# Mutations in a minibinder against a Roadblock/LAMTOR2 domain

The target was a Roadblock/LAMTOR2 domain-containing protein.

Target sequence: MIQSILVCDSQGYPFYSKTMDPKLGELDPTIFSGLISAIGLIGKQLFKEDIAKISYGEAYEIVIITKELFGDDKLIYFVFIIEGDVDLKLMKQISTNIFIETKHVLKDPSAAKIDIKTKLDKLLSNLG

Starting minibinder sequence: NRYLVRVPGEDELRELDFLAEVDVPSVPAEVASEPLLELESGNRYVVAFDGGRASVYPLERRQ

Predicted starting complex, target first:
Amino acid sequence: MIQSILVCDSQGYPFYSKTMDPKLGELDPTIFSGLISAIGLIGKQLFKEDIAKISYGEAYEIVIITKELFGDDKLIYFVFIIEGDVDLKLMKQISTNIFIETKHVLKDPSAAKIDIKTKLDKLLSNLG
Amino acid sequence: NRYLVRVPGEDELRELDFLAEVDVPSVPAEVASEPLLELESGNRYVVAFDGGRASVYPLERRQ
């Protein structure tokens, strides 16, 4: 089950954050986005992989799906905090759909934040 | 090229081969524990953060 979704860039700017399980509490986006950026960088630059998974506590895993804007000049991270088995295909579909629909505004962080929230909130409401 | 490394979820240090050191954004101390990284290929690694650098050590694949 997807418990939280974050979208941020390689500089740590948070475009979106939503928590679906109140037991997670409030995650500190400043601290968390730094870890995400470091792991995404390792996955992309060292291993040439767009998808990385890390453990988080005993029950959670964090899946980071990296999207490339303008040929590695800027990376966008779609971050899923999951509990139990969640189909990777679903997370890939969500990240790809939102990235394609919003990439035209990603150079303008304020506009991107609004556009991502509108589209991702709607997509998630249709899943649940 | 082998180091004693703490593996998340294990009490004892393990002797692991060193793979690489990567320059990364600084990771705050409260999250500088050694996360267990798994790639889509199924390959797993311990990542240890130190002052804007990350050391990467391979692990066996998940059983």

All binding outcomes were computed from predicted structures; neither structures nor outcomes were measured.

## Step 1: V22→F/E30→S

The V22→F/E30→S variant showed reduced predicted binding compared with the starting design, which remained the parent (the best design so far). On binder strand 3, phenylalanine kept valine's contact with target I42 and reached L46, but binder V24 lost I42, perhaps through crowding. Loop residue 30 gave up a marginal contact with target I31, so either mutation could have been responsible.

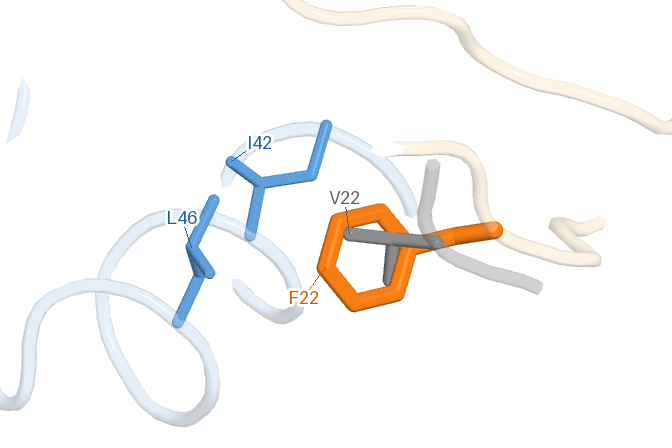
Binder V22→F beside target I42 and L46, with the old side chain gray, the new one orange and target residues blue. In every panel, a dashed line is a polar contact in that particular model; a bond that most other predictions lack is treated as absent in the text.

## Step 2: L39→T

Relative to the parent, L39→T strengthened the predicted association with the target and was carried forward. On binder strand 4, leucine had rested against target F47, E49 and A52. Threonine gave up A52, kept the others and formed a hydrogen bond to E49. A small side chain bearing both a methyl and a hydroxyl probably suited this partly aromatic, partly acidic site.

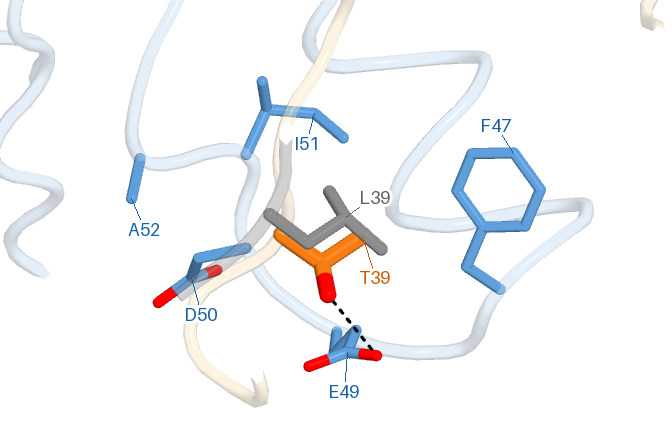
Binder L39→T with target F47, E49 and A52.

## Step 3: V22→L

V22→L made the modelled interaction neither clearly stronger nor weaker than the parent's and was not kept. Leucine lay against target I42 as valine had, so the extra carbon on strand 3 brought no new partner.

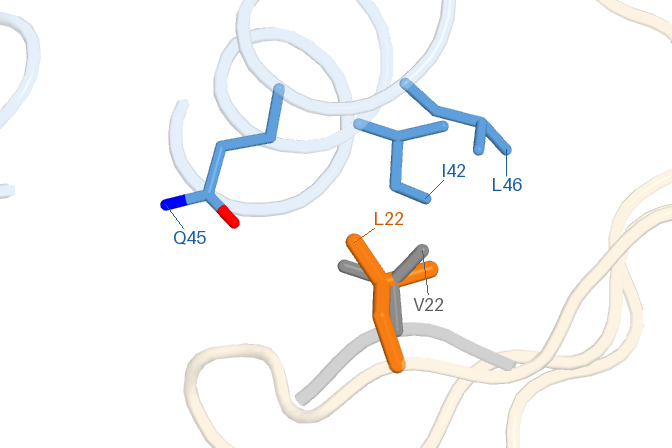
Binder V22→L near target I42, Q45 and L46.

## Step 4: E40→Y

E40→Y, compared with the parent, produced far looser predicted binding and was discarded. This binder loop glutamate had made a backbone hydrogen bond with target D50 while nestling against D50 and A52. The variant could not be placed reliably, so a poor fit for the bulky ring was only an inference.

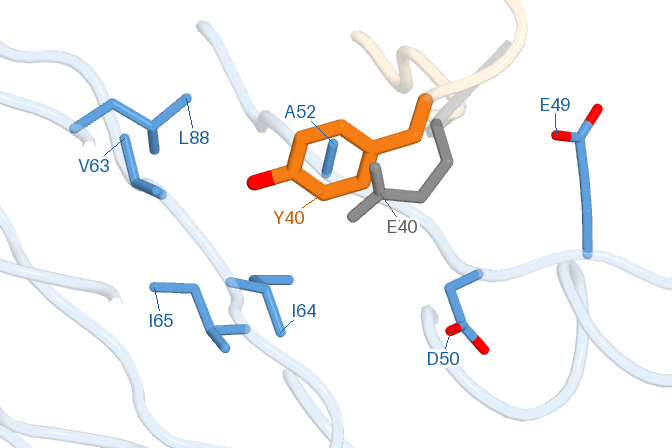
Binder E40→Y, laid onto the parent's pose, near target E49, D50 and A52.

## Step 5: P8→L/L36→D

With P8→L/L36→D, predicted binding went down sharply, and the parent stood. The binder's loop P8 had touched target Y56, and L36 on strand 4 had paired with the backbone of target S55. No dependable binding mode emerged. Aspartate, a poor strand former, may have upset that pairing, although losing the proline could also have sufficed.

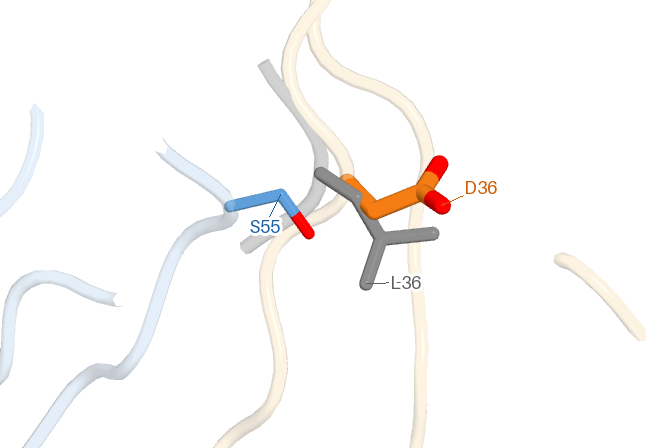
Binder L36→D beside target S55.

## Step 6: G9→N/E40→H

The G9→N/E40→H variant showed greatly reduced binding in the model and was rejected. Histidine preserved the backbone bond to target D50 but not glutamate's close fit against D50 and A52. In the other mutated loop, residue 9 no longer grazed target G57, and binder P8 left target Y56. Either loop could have accounted for the decline.

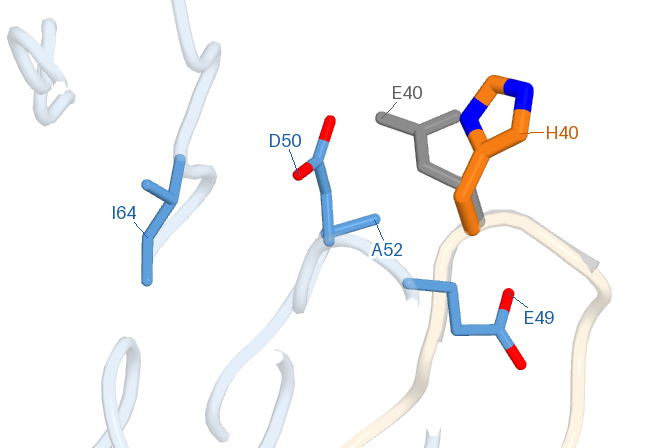
Binder E40→H with target E49, D50, A52 and I64.

## Step 7: P8→V/F49→I

Relative to the parent, P8→V/F49→I weakened the computed association and was dropped. Binder residue 8 shifted from target Y56 to S55 and G57. On binder strand 5, F49 had covered target L35 and I42, whereas isoleucine only brushed L35, suggesting that it was too short for this hydrophobic helix face.

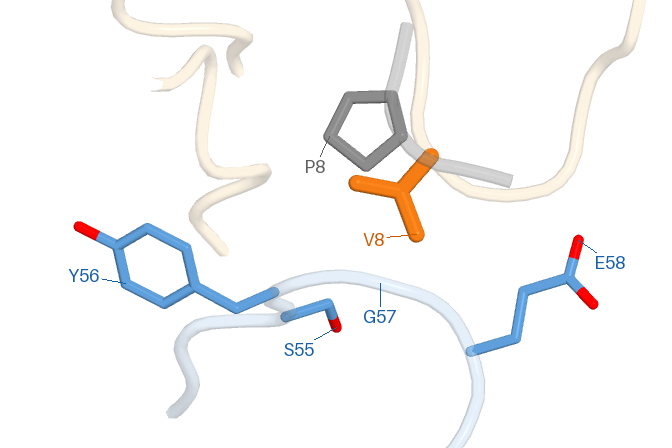
Binder P8→V near target S55, Y56 and G57.

## Step 8: L36→A/E40→I

L36→A/E40→I made the predicted interaction far weaker than that of the parent, which was retained. The original residues had hydrogen-bonded to the target backbone at S55 and D50, respectively; the variant had no trustworthy placement. Alanine's low strand propensity or isoleucine's branching in the loop may have disturbed this pairing.

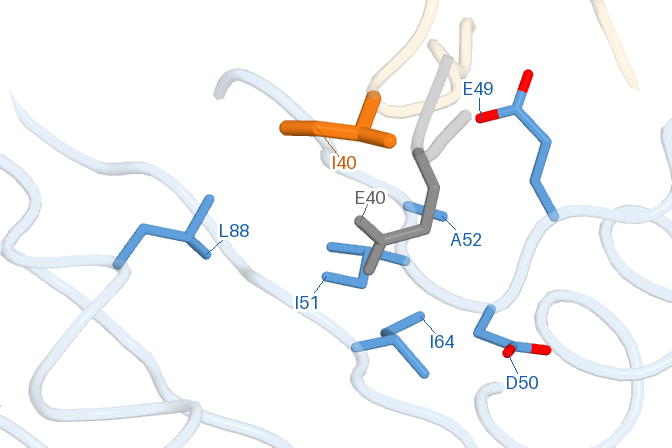
Binder E40→I with target E49, D50 and A52.

## Step 9: L36→H/A54→L

L36→H/A54→L produced much looser modelled binding than the parent and was set aside. Binder L36 had paired with target S55, while A54 on binder strand 6 had only skimmed target I42. The variant's position was uncertain, so contacts could not show whether the polar histidine or the larger leucine was to blame.

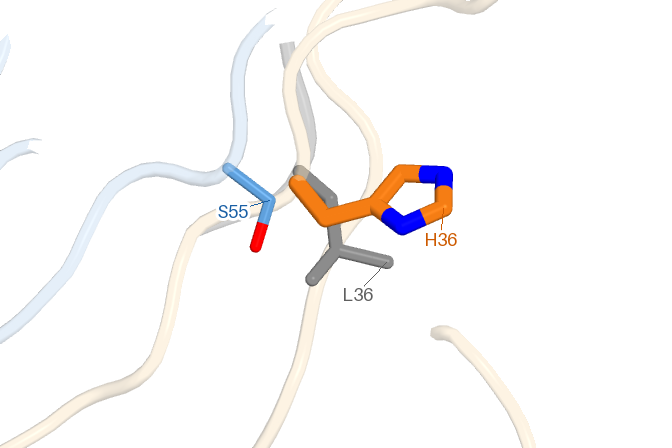
Binder L36→H beside target S55.

## Step 10: L36→I/Y45→V

With L36→I/Y45→V, predicted binding went up, and the variant became the parent. Isoleucine kept the backbone bond to target S55, and valine, on strand 5, still met target F47. Binder L37 gained target I42, binder N43 gained target F47, and the binder's E40 backbone bonded to target E49. Both new residues were β-branched and may have steadied their strands, but neither was tested alone.

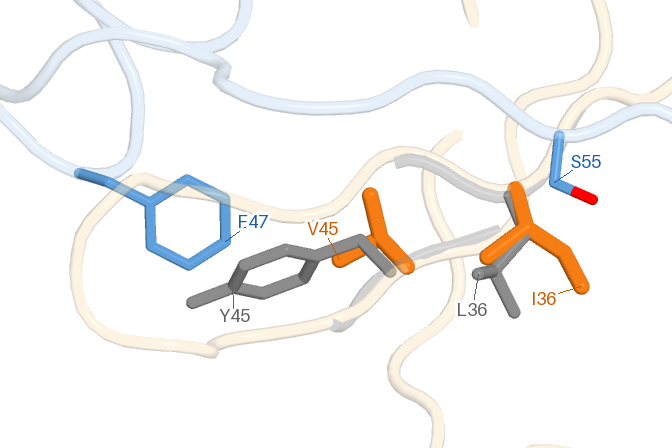
Binder L36→I/Y45→V with target F47 and S55.

## Step 11: D23→P

The D23→P variant showed essentially unchanged predicted binding and was not adopted. On binder strand 3, aspartate had scarcely reached target L41, and proline made only glancing contact with L41 and Q45, consistent with a peripheral position.

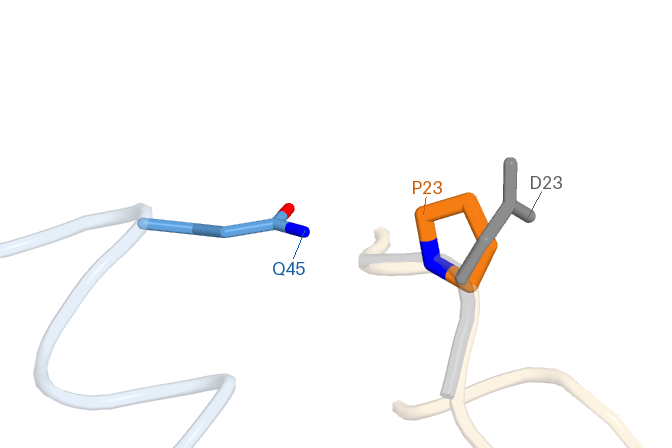
Binder D23→P near target Q45.

## Step 12: P8→I/P25→N

Relative to the parent, P8→I/P25→N greatly weakened the predicted association and was rejected. These binder loop prolines had leaned on target Y56 and A38, respectively, and no convincing complex was obtained without them. Because proline restricts the backbone, the replacements may have loosened either loop.

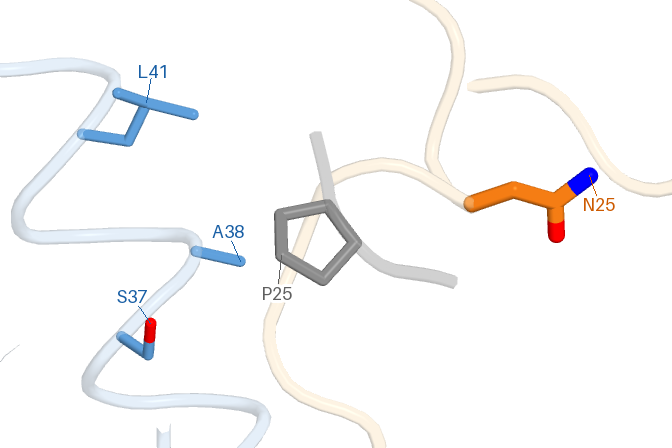
Binder P25→N, laid onto the parent's pose, near target S37, A38 and L41.

## Step 13: L37→R/V47→L

L37→R/V47→L made the computed interaction far weaker, leaving the parent in place. On binder strand 4, L37 had sat among target I39, I42, I51 and I54, while V47 on strand 5 had touched target I42. The variant lacked a reliable pose. Burying a charge among isoleucines was a plausible cause, although the added bulk at position 47 was not excluded.

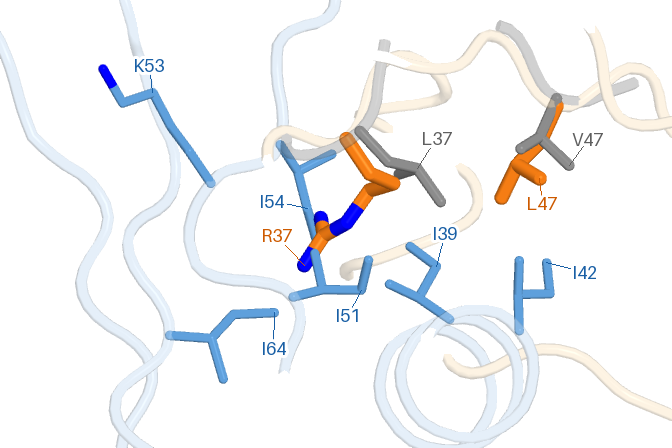
Binder L37→R/V47→L, laid onto the parent's pose, with target I39, I42, I51 and I54.

## Step 14: N1→S/P35→V

N1→S/P35→V, compared with the parent, produced tighter predicted binding, and both mutations were kept. Binder residue 1 had no lasting target contact in either form. On strand 4, residue 35 moved from target Y56 to I54, a good hydrophobic match for valine. Binder S26 gained a hydrogen bond to the backbone of target G34, while binder V24, P25 and V31 lost helix contacts. Valine seemed the likelier contributor, though its effect was not isolated.

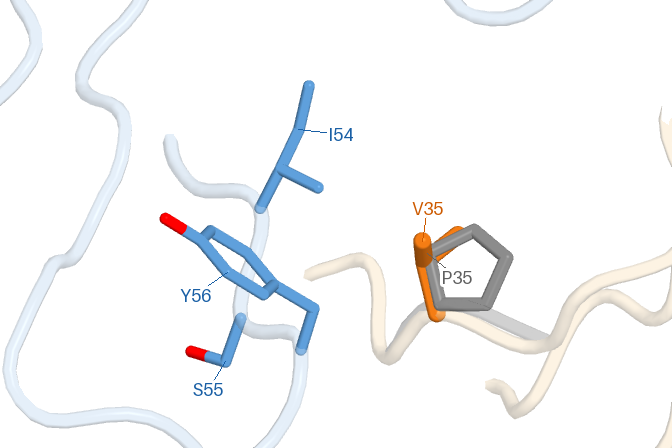
Binder P35→V with target I54, S55 and Y56.

## Step 15: T39→I

With T39→I, predicted binding fell steeply, so threonine stayed. Isoleucine still touched target F47 but lost both the contact and the hydrogen bond with E49. Since both residues were β-branched, and leucine had also fared worse here, the hydroxyl appeared to be threonine's advantage.

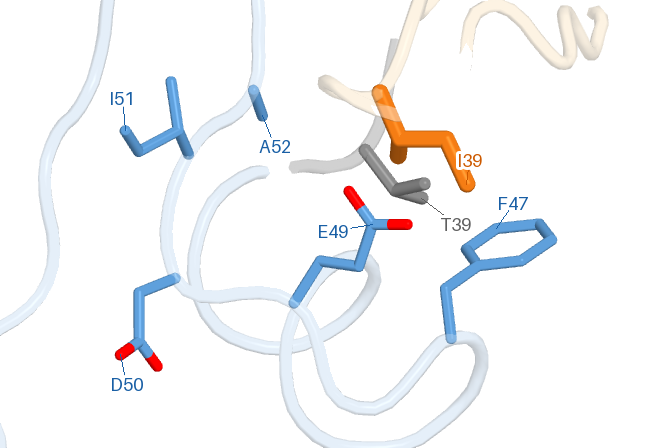
Binder T39→I with target F47, E49 and A52.

## Step 16: S26→N/E38→D

The S26→N/E38→D variant showed reduced modelled binding and was discarded. In the binder loop, asparagine lost serine's hydrogen bond to target G34. On strand 4, aspartate kept the backbone bond to target K53 but lost the one to A52 and the packing against K53. Binder I36 also came unpaired from target S55, suggesting that the strand had loosened.

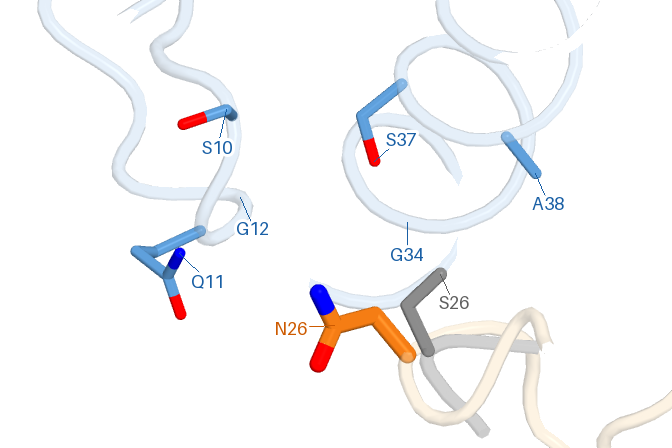
Binder S26→N near target Q11, G34 and S37.

## Step 17: V22→F/V27→I

Relative to the parent, V22→F/V27→I weakened the predicted association and was not retained. Phenylalanine added target Q45 and L46 to valine's contact with I42, and binder loop residue 27 stayed on target L35, but binder P8 lost target Y56. As in step 1, a pair containing F22 fared worse despite the ring's wider reach.

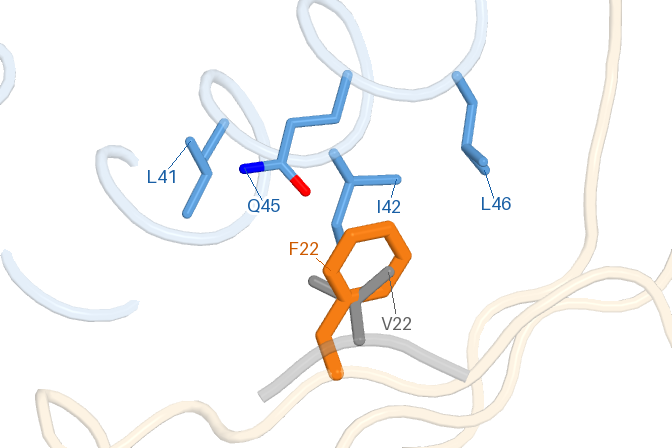
Binder V22→F with target L41, I42, Q45 and L46.

## Step 18: S55→Y

S55→Y in the binder made the modelled interaction weaker than the parent's and was dropped. Neither residue at this strand 6 position engaged the target steadily. Binder S26 lost its bond to target G34, while binder V24, P25 and V31 regained helix contacts. Direct contacts did not explain the result.

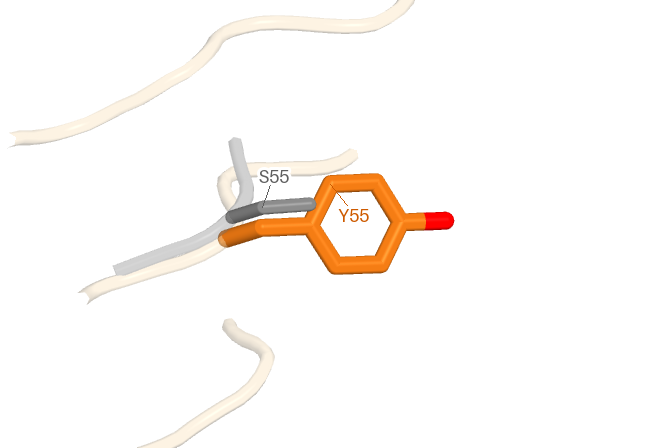
Binder S55→Y, with no target residue close enough to be drawn.

## Step 19: P8→L

P8→L produced far looser predicted binding than the parent and was rejected. Leucine met target G57 instead of Y56, and binder R62 lost its salt bridge to target E61. This single mutation suggested that proline's compact, rigid ring helped hold the loop against the target.

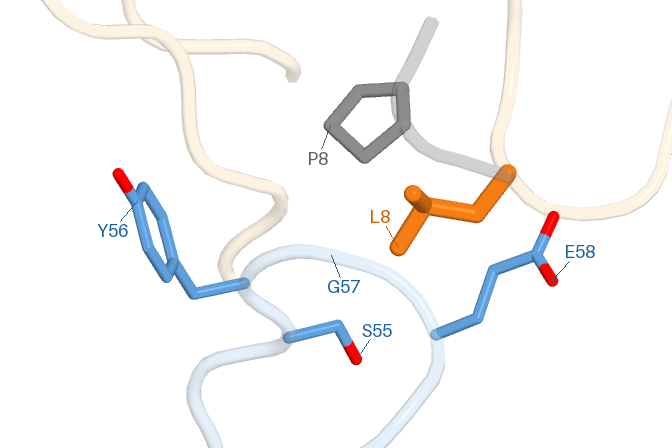
Binder P8→L near target S55, Y56, G57 and E58.

## The final design

The best design arose at step 14 and carried N1→S/P35→V/L36→I/L39→T/Y45→V. Its predicted binding was far better than that of the starting design, and its interface was modelled with confidence.

Final sequence: SRYLVRVPGEDELRELDFLAEVDVPSVPAEVASEVILETESGNRVVVAFDGGRASVYPLERRQ

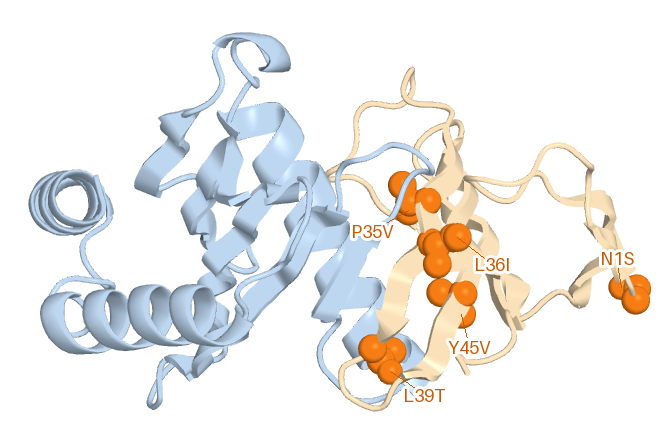
The final complex, with the target pale blue, the binder pale orange and side chains differing from the start as orange spheres.

## What the predictions favored

The predictions favored a binder strand and adjoining loop, residues 36–40, paired with the target backbone at S55, K53, A52 and D50. Hydrophobic, β-branched residues appeared to suit binder positions 35 and 36, although each arrived with another mutation. The clearest gain came from threonine at position 39, which touched target F47 and hydrogen-bonded to E49; leucine and isoleucine both did worse. Binder S41 and N43 also bonded to target E49.

The target's hydrophobic face was met by nonpolar side chains. Binder L37 sat among target I39, I51 and I54; binder V22 and V47 covered target I42; binder F49 reached target L35 and I39; and binder V45 lay against target F47. Valine or leucine sufficed at position 22. In the binder loops, the preferred design kept P8 against target Y56, S26 bonded to target G34, and E40 against target D50 and A52.

The models argued against replacing binder P8 or E40, removing the hydroxyl at 39, or placing tyrosine at 55. With less certainty, because the mutations came in pairs, they also disfavored phenylalanine at 22, aspartate, alanine or histidine at 36, arginine at 37, aspartate at 38 and isoleucine at 49.